# Side-chain substitutions in a nanobody against a ChrR cupin-like protein

A loop aspartate, set directly beside a phenylalanine, was the most distinctive residue of the site on the target, a ChrR Cupin-like domain-containing protein from Gammaproteobacteria. The site also included strands and part of a helix. All structures and outcomes described here were predicted by a model, and none was checked by experiment.

Target sequence: MTTHTFDDHNIRWQKLGDFEHFTYYLFDVNIPLKTVDFIVKFDPNQSIFLHRHRALTHTFVLQGEHRLYEPDGGLKEVRPVGSYTASPAGEPHREGGGAEGAVVVYSIRGEAGVLFEVLDDDFNIVGTLGLEDFAQLLAQQNSL

Starting nanobody (VHH) sequence: EVQLVESGGGLVQAGGSLRLSCVASGITFGLDPMAWYRQPPGNERDWVATIWLSSTNYADSVKGRFTVSRDNAKNTLYLQMNSLEPEDTATYYCWDFNRDIWGQGTLVTVSS

In silico complex, binder last:
């Protein structure tokens, strides 16, 4: 068995405010084409905030194990290193990494404008992320 | 020490307006979602509105009447409440989503 390590020397990992258990880096946000490309690093054995995808999302697992969880924390799906998944808009879930964490690339087709909905534990939509929000985050990332 | 302090509550006639403020001390608002909740007398705390990045989101019961905003230079979250109804009577709280920190609340009483 060979061990894979993603080479991240060109990645400047960012925190999104005080959100826990992941860091990210935006590759590109294209407003005319309505696309967003970014990478996320998930902490080992942790899950992130409850959310729902609202756009077609392509995911590529570059390192570790990408885990999806039901809102209550029950394991829903495991995506191993080297896997690809295309997912339409779906139900609320949490995401995280396995014992070694995970590094995942996302490529999103944002035709509807909203890409993610962030939920509280009562399933209220407490926030949304759309193309313009990602453009703002990219501008902030590039000013650092 | 991080604190959220709400102000601006009071007694108002139905149809009136109030503006609530929430000032953070000990930390600045970052890229976190910030929200208003309310607790009507004898009831559980209900979500009212959230602001995050460029998005604002509202409970159906307040859409069109309430507006959430923030002033990052003053580290202050606002809730503008218009066309108030007796059913809006509650203690209003601001909440930091990621830190799970609540203020002490400000009472709003709407008389018929």
């Amino acid at each position: 068995m060979t061990t894979h390590t993603f080479d991240d020397h060109n990645i400047r990992w960012q925190k999104l405010g005080d959100f826990e258990h992941f860091t990210y880096y935006l590759f590109d946000v294209n407003i005319p084409l309505k696309t967003v490309d970014f990478i996320v690093k998930f902490d080992p054995n942790q899950s992130i905030f409850l959310h729902r995808h609202r756009a077609l999302t392509h995911t590529f697992v570059l390192q570790g194990e990408h885990r999806l969880y039901e809102p209550d924390g029950g394991l829903k799906e495991v995506r191993p290193v080297g896997s690809y998944t295309a997912s339409p808009a779906g139900e609320p879930h949490r995401e995280g990494g396995g014992a070694e964490g995970a590094v995942v690339v996302y490529s999103i087709r944002g035709e509807a404008g909203v890409l993610f909905e962030v939920l509280d534990d009562d399933f209220n939509i407490v926030g949304t992320l759309g193309l313009e929000d990602f453009a703002q985050l990219l501008a902030q990332q590039n000013s650092l | 020490e991080v604190q959220l302090v709400e102000s601006g509550g009071g007694l108002v006639q139905a149809g009136g307006s109030l503006r609530l403020s929430c000032v953070a001390s000990g930390i600045t608002f970052g890229l976190d979602p910030m929200a208003w909740y309310r607790q009507p007398p004898g009831n559980e705390r209900d979500w009212v509105a959230t602001i995050w990045l460029s998005s604002t989101n509202y409970a159906d019961s307040v859409k069109g009447r309430f507006t959430v905003s923030r002033d990052n230079a003053k580290n202050t979250l606002y809730l503008q409440m218009n066309s108030l109804e007796p059913e809006d009577t509650a203690t209003y709280y601001c909440w930091d989503f990621n830190r799970d920190i609540w203020g002490q609340g400000t009472l709003v009483t709407v008389s018929s």

Numbering ran sequentially along each chain, without an antibody scheme. In the starting design, the binder's CDR1 and CDR3 met the target loop carrying D18 and F19, while CDR2 stretched from target strand residues V118 and V126 to helix residues D133 and L137. Each trial altered the binder and was compared with the running best.

## CDR3 at the target loop, and the end of CDR1

Trial 1 changed N to Y at position 98 in CDR3, and computed binding fell sharply. The asparagine had rested against target D18 and F19, whereas the tyrosine variant could not be placed reliably. The ring may have been too bulky to fit beside this loop. The starting design remained the running best.

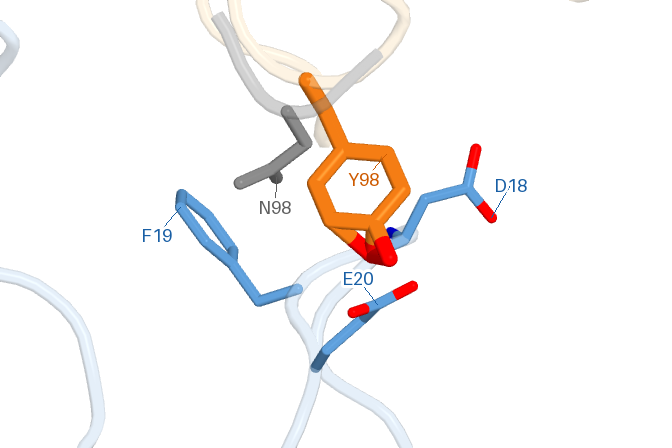
N to Y at binder position 98, with the old side chain in gray, the new one in orange, and target D18, F19 and E20 in blue. Each close-up shows one of several predicted models, with close polar atoms joined by dashes; only those that persist from model to model count as bonds in the text.

Trial 2, M to I at position 34 in CDR1, was favored by the calculation and became the running best. Neither side chain made a consistent contact with the target, although binder framework residue W47 gained packing against target V126. The β-branched isoleucine may have acted indirectly, by adjusting the nanobody's own packing beneath its binding surface.

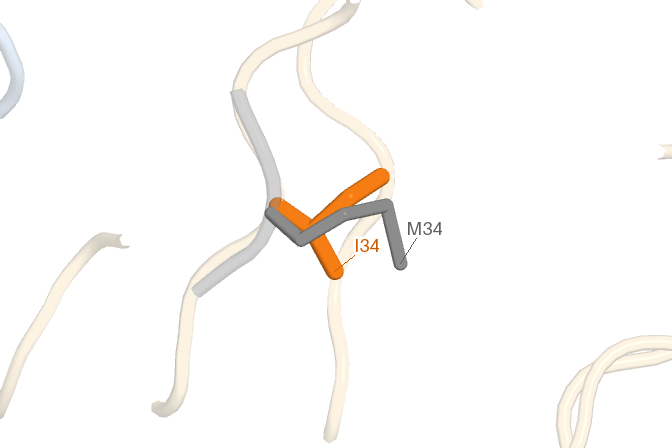
M to I at binder position 34, with no target residue near enough to be drawn.

In trial 3, N to S at position 98 left computed binding about level. Serine lay against target D18 and F19 as asparagine had, suggesting that a smaller polar residue could do the same job. Elsewhere, binder L31 reached target L137, and packing against target D18 passed from binder D32 to R99. The substitution was not kept.

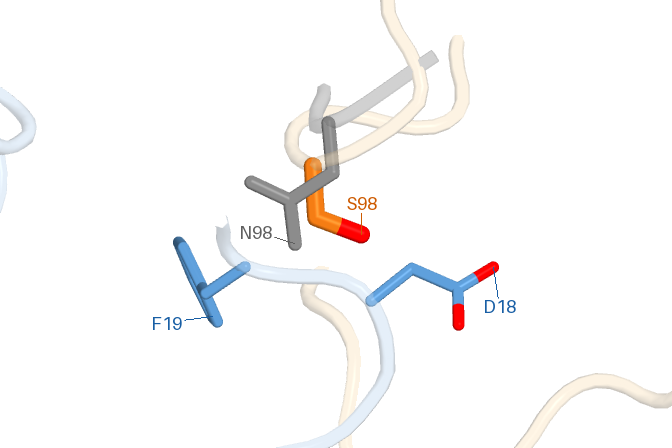
N to S at binder position 98, beside target D18 and F19.

## CDR2 and its neighbors along the helix and strands

Trial 4 changed S to N at position 54 in CDR2, and the calculation showed no clear preference. Serine had hydrogen-bonded to target D133 through both backbone and side chain. Asparagine preserved those bonds, packed against D133 and added a hydrogen bond to target Q136. Polar contacts compete with water, which may explain why the addition brought no gain. Serine stayed.

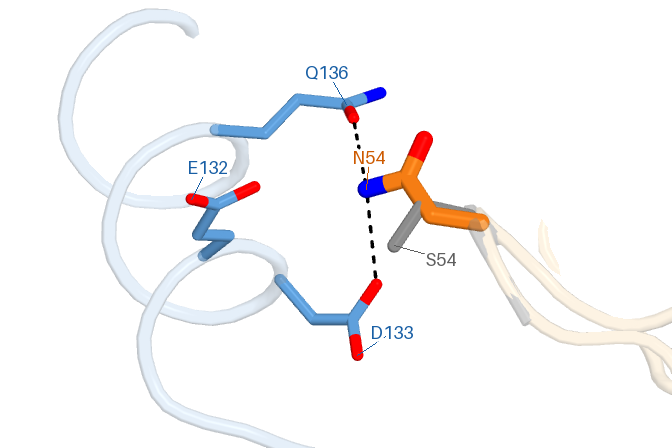
S to N at binder position 54, with target E132, D133 and Q136.

Trial 5 combined T to R at position 50, W to F at position 52, L to W at position 53 and N to L at position 98; by the model, this variant was far less likely to bind. Previously, binder T50 had hydrogen-bonded to the backbone of target V126, and binder W52 had spanned target F19, V118 and G127 to L129. Binder L53 had touched target D133, and binder N98 the target loop. The variant had no dependable binding geometry and was discarded. Disruption of the CDR2 surface was a plausible cause, but no single substitution could be blamed.

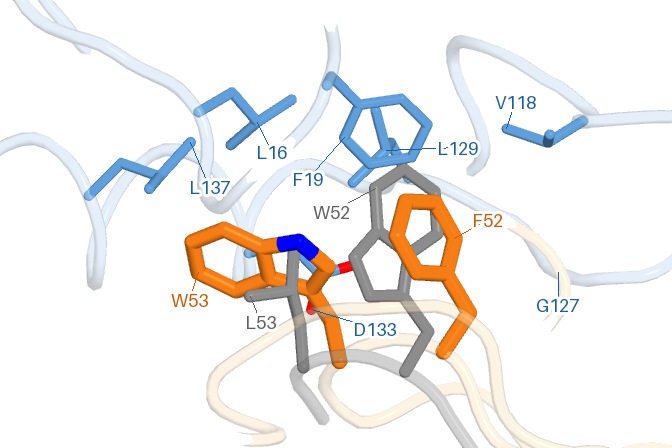
W to F at binder position 52 and L to W at position 53, with target residues including F19, V118, L129, D133 and L137.

Trial 6 introduced T to D at position 28, D to N at position 32, S to R at position 54 and S to R at position 55, and computed binding went up. In CDR1, position 28 went from no consistent contact to grazing target D18. Binder D32 had held a negative charge close to that aspartate; neutral N32 kept the hydrogen bond to its backbone and added one to its side chain, although binder D96 now lay near the same charge.

In CDR2, position 54 exchanged its hydrogen bonds to target D133 for a hydrogen bond and packing with target Q136. Position 55 gave up hydrogen bonds to target T128, instead packing against it and forming a salt bridge with target D133. A better charge match to this acidic site was a reasonable inference, though the contributions were not separated. All four substitutions were carried forward.

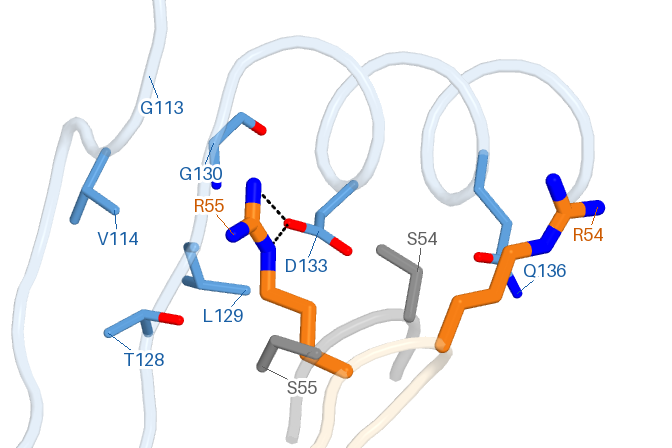
S to R at binder positions 54 and 55, with target residues including T128, G130, D133 and Q136.

## CDR1 and CDR3 between the loop and strands

In trial 7, P to L at position 33 in CDR1 made the nanobody more likely to bind, by the model. Proline had touched target F19, whereas leucine reached target V118 and V126; binder R54 meanwhile lost its packing against target Q136. The longer aliphatic side chain probably covered the two nonpolar strand residues more effectively. This variant became the running best.

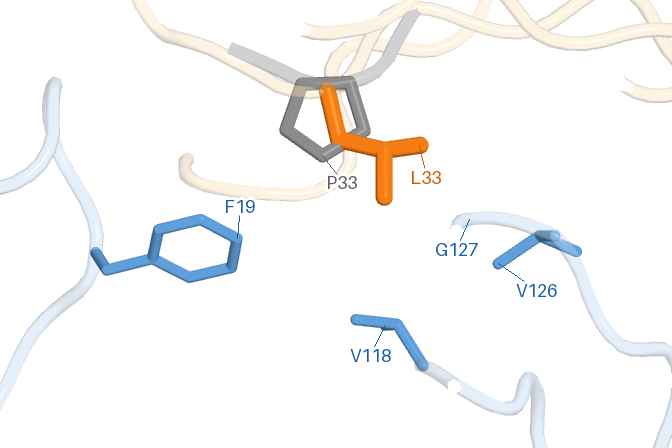
P to L at binder position 33, with target F19, V118, V126 and G127.

Trial 8, N to D at position 98, was neither favored nor disfavored. Aspartate retained the packing against target D18 and F19 and added a hydrogen bond to the D18 backbone, while binder D96 no longer sat close to that residue. These changes may have offset the cost of bringing a new negative charge to the loop. Asparagine was retained.

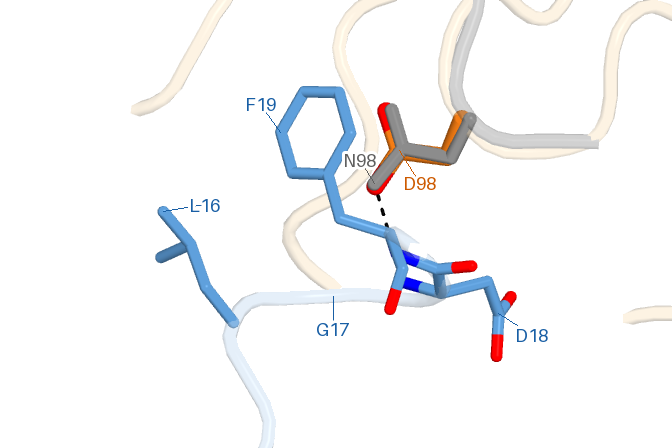
N to D at binder position 98, beside target L16, G17, D18 and F19.

Trial 9 changed F to L at position 97 in CDR3, with little effect on computed binding. The ring had contacted target F19, F49, V118 and V126, of which leucine kept only F19. Compensation may have come from elsewhere: binder D28 engaged target G17 and D18, and binder N98 hydrogen-bonded to the backbone of target L16. The running best kept its phenylalanine.

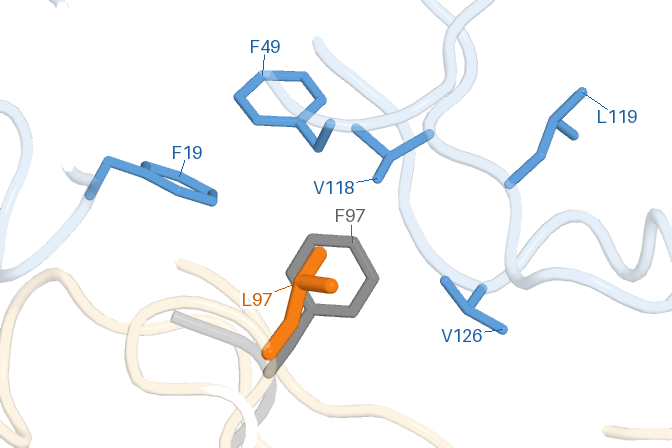
F to L at binder position 97, with target F19, F49, V118, L119 and V126.

## Around the target's aspartates

Trial 10 made the substitutions L to R at position 31, N to H at position 32, R to Q at position 55 and R to F at position 99, and the calculation disfavored the set. Binder L31 had packed against target L16 and L137, but arginine only brushed target K15 and G17. Binder H32 kept a hydrogen bond to the side chain of target D18 and lost the one to its backbone. Binder Q55 hydrogen-bonded to target T128 instead of pairing with D133, and binder F99 lay against target D18 without arginine's salt bridge. Losing both salt bridges along with nonpolar packing could have explained the decline, but individual effects were unresolved. The set was dropped.

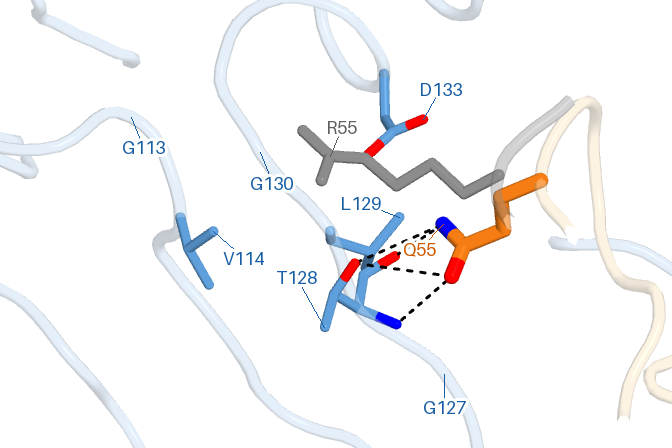
R to Q at binder position 55, with target residues including G127, T128, L129 and D133.

After N to S at position 32 in trial 11, computed binding held steady. Serine still hydrogen-bonded to the side chain of target D18, but lacked asparagine's packing and its bond to the backbone. Binder N98 gained a hydrogen bond to target D18 and binder L33 touched target F19, perhaps making up the difference. The substitution was not adopted.

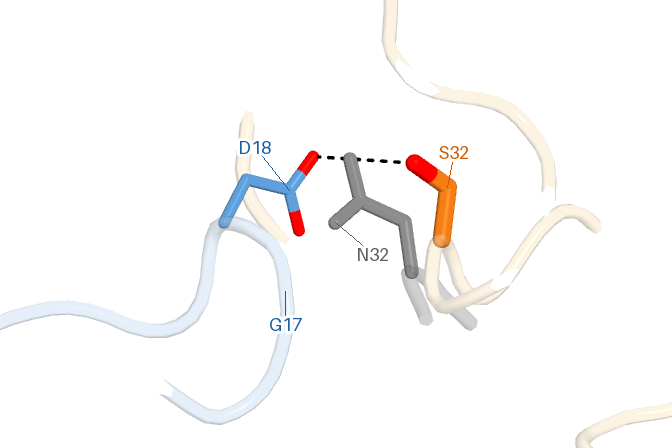
N to S at binder position 32, beside target G17 and D18.

Trial 12, L to Y at position 31 in CDR1, gave a design about as likely to bind as the running best, by the model. Leucine had bridged target L16 in the loop and L137 in the helix. Tyrosine kept the latter contact and traded the former for packing and a hydrogen bond with target Q140. The exchange appeared even, and leucine stayed.

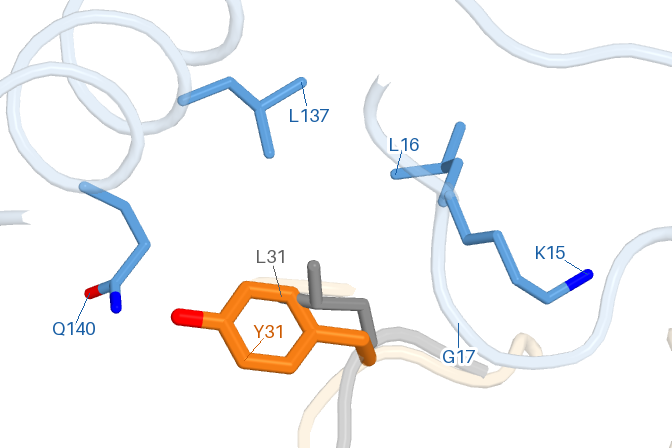
L to Y at binder position 31, with target K15, L16, G17, L137 and Q140.

## The strand surface and its borders

Trial 13 combined T to P at position 50, L to F at position 53, N to W at position 57 and R to Y at position 99, and computed binding dropped steeply. In the running best, binder T50 had hydrogen-bonded to the backbone of target V126, binder L53 had met target L137, and binder N57 had skimmed target I125 to T128. No reliable complex emerged for the variant, which was rejected. Proline could not donate threonine's hydrogen bond, tyrosine could not replace the salt bridge to target D18, and the added rings may have crowded the interface. Any of these could have contributed.

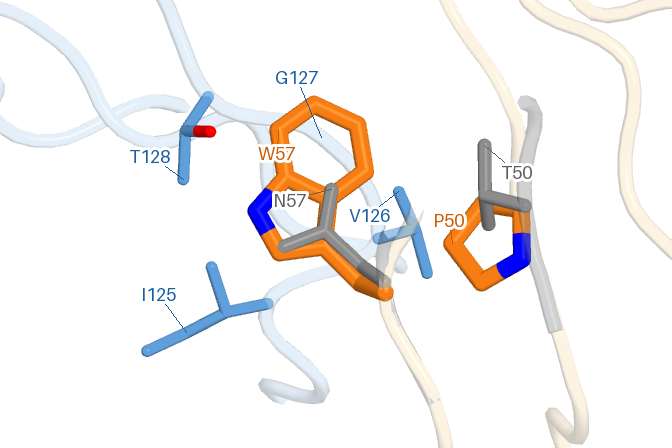
N to W at binder position 57 and T to P at position 50, laid onto the earlier design's pose, with target I125, V126, G127 and T128.

In trial 14, L to R at position 33 was strongly disfavored by the calculation. Leucine had sat against target V118 and V126; with arginine, the model found no convincing placement for the nanobody. A long, charged side chain was probably hard to bury against these valines. Leucine was retained.

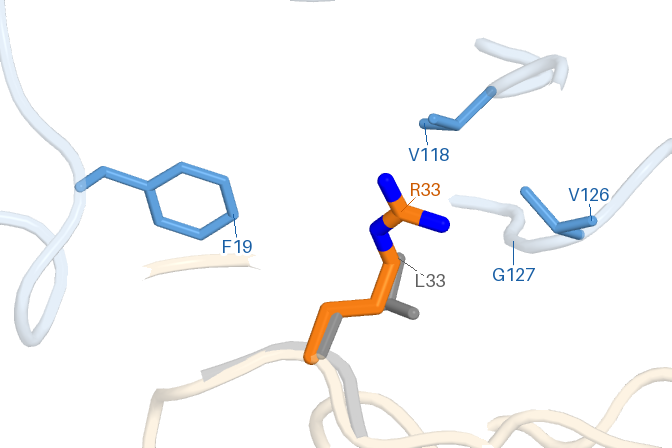
L to R at binder position 33, with target F19, V118, V126 and G127.

Trial 15 changed F to K at position 97, and computed binding scarcely moved. Lysine lost the ring's contacts with target F49 and V126, but still lay against F19 and V118 and hydrogen-bonded to the backbone of target L119. Binder N98 also gained a bond to the backbone of target L16. Lysine's methylene groups presumably supplied nonpolar surface while its amine found a polar partner. The running best was unchanged.

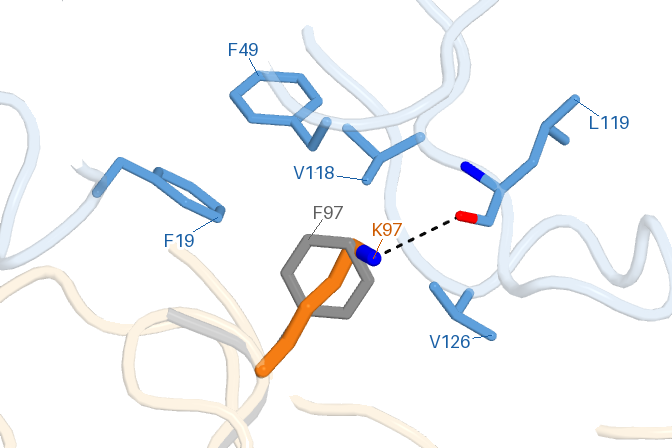
F to K at binder position 97, with target F19, F49, V118, L119 and V126.

Trial 16 tested R to Q at position 55 alone, and the calculation rated the two designs alike. Glutamine replaced the salt bridge to target D133 with a hydrogen bond and lost the packing against target T128. Binder R54 gained a backbone hydrogen bond to target D133 and packing against Q136. The salt bridge thus appeared dispensable, suggesting that the decline in trial 10 involved the other substitutions. Arginine stayed.

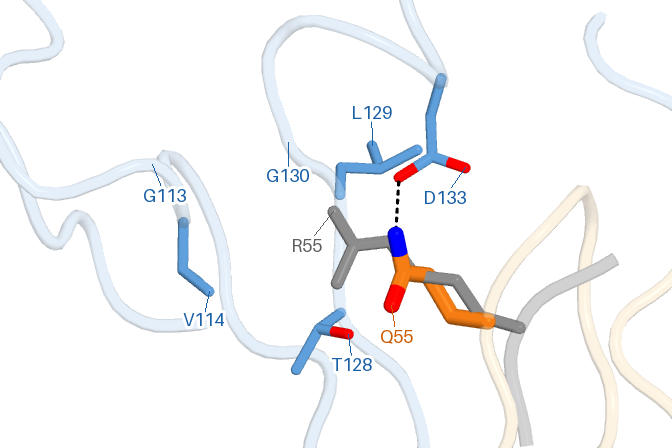
R to Q at binder position 55, with target residues including V114, T128, G130 and D133.

## The whole interface

The best design overall came from trial 7 and was, by the model, far more likely to bind than the start. Its new residues were D28, N32, L33, I34, R54 and R55.

Final sequence: EVQLVESGGGLVQAGGSLRLSCVASGIDFGLNLIAWYRQPPGNERDWVATIWLRRTNYADSVKGRFTVSRDNAKNTLYLQMNSLEPEDTATYYCWDFNRDIWGQGTLVTVSS

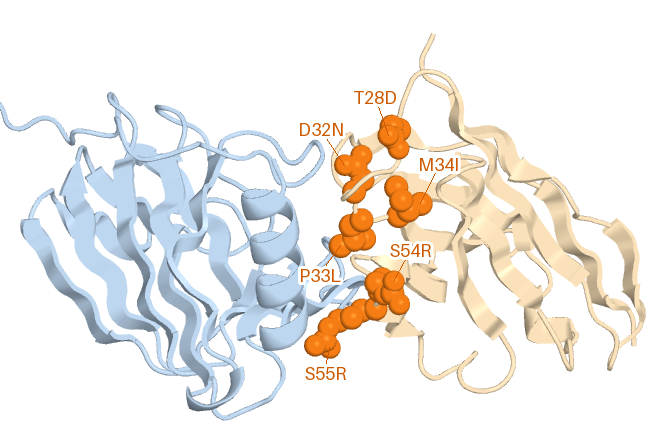
The final complex, with the target in pale blue, the binder in pale orange and the side chains that differ from the start as orange spheres.

The predictions favored a binder that covered target F19, V118 and V126 with nonpolar surface, supplied here by binder L33, W52 and F97. Position 33 did best with leucine, whereas position 97 also accepted leucine or lysine. Isoleucine was favored at position 34 despite making no steady target contact. Binder Y37, W47 and T50 held target D120 and N124 to V126, although they, like W52, were never varied alone.

Around this center, the favored design met target D18 and D133 with neutral hydrogen-bonding or positive side chains: asparagine at binder position 32, where serine also served, arginine at 99, and arginine at 55, where glutamine also served. Position 31 accepted leucine or tyrosine against the helix, and position 98 accepted small polar residues. Extra hydrogen bonds did not by themselves raise computed binding. The calculation argued against arginine at position 33, tyrosine at position 98, and the combined substitutions that replaced T50 and L53, or L31 and R99, along with other interface residues.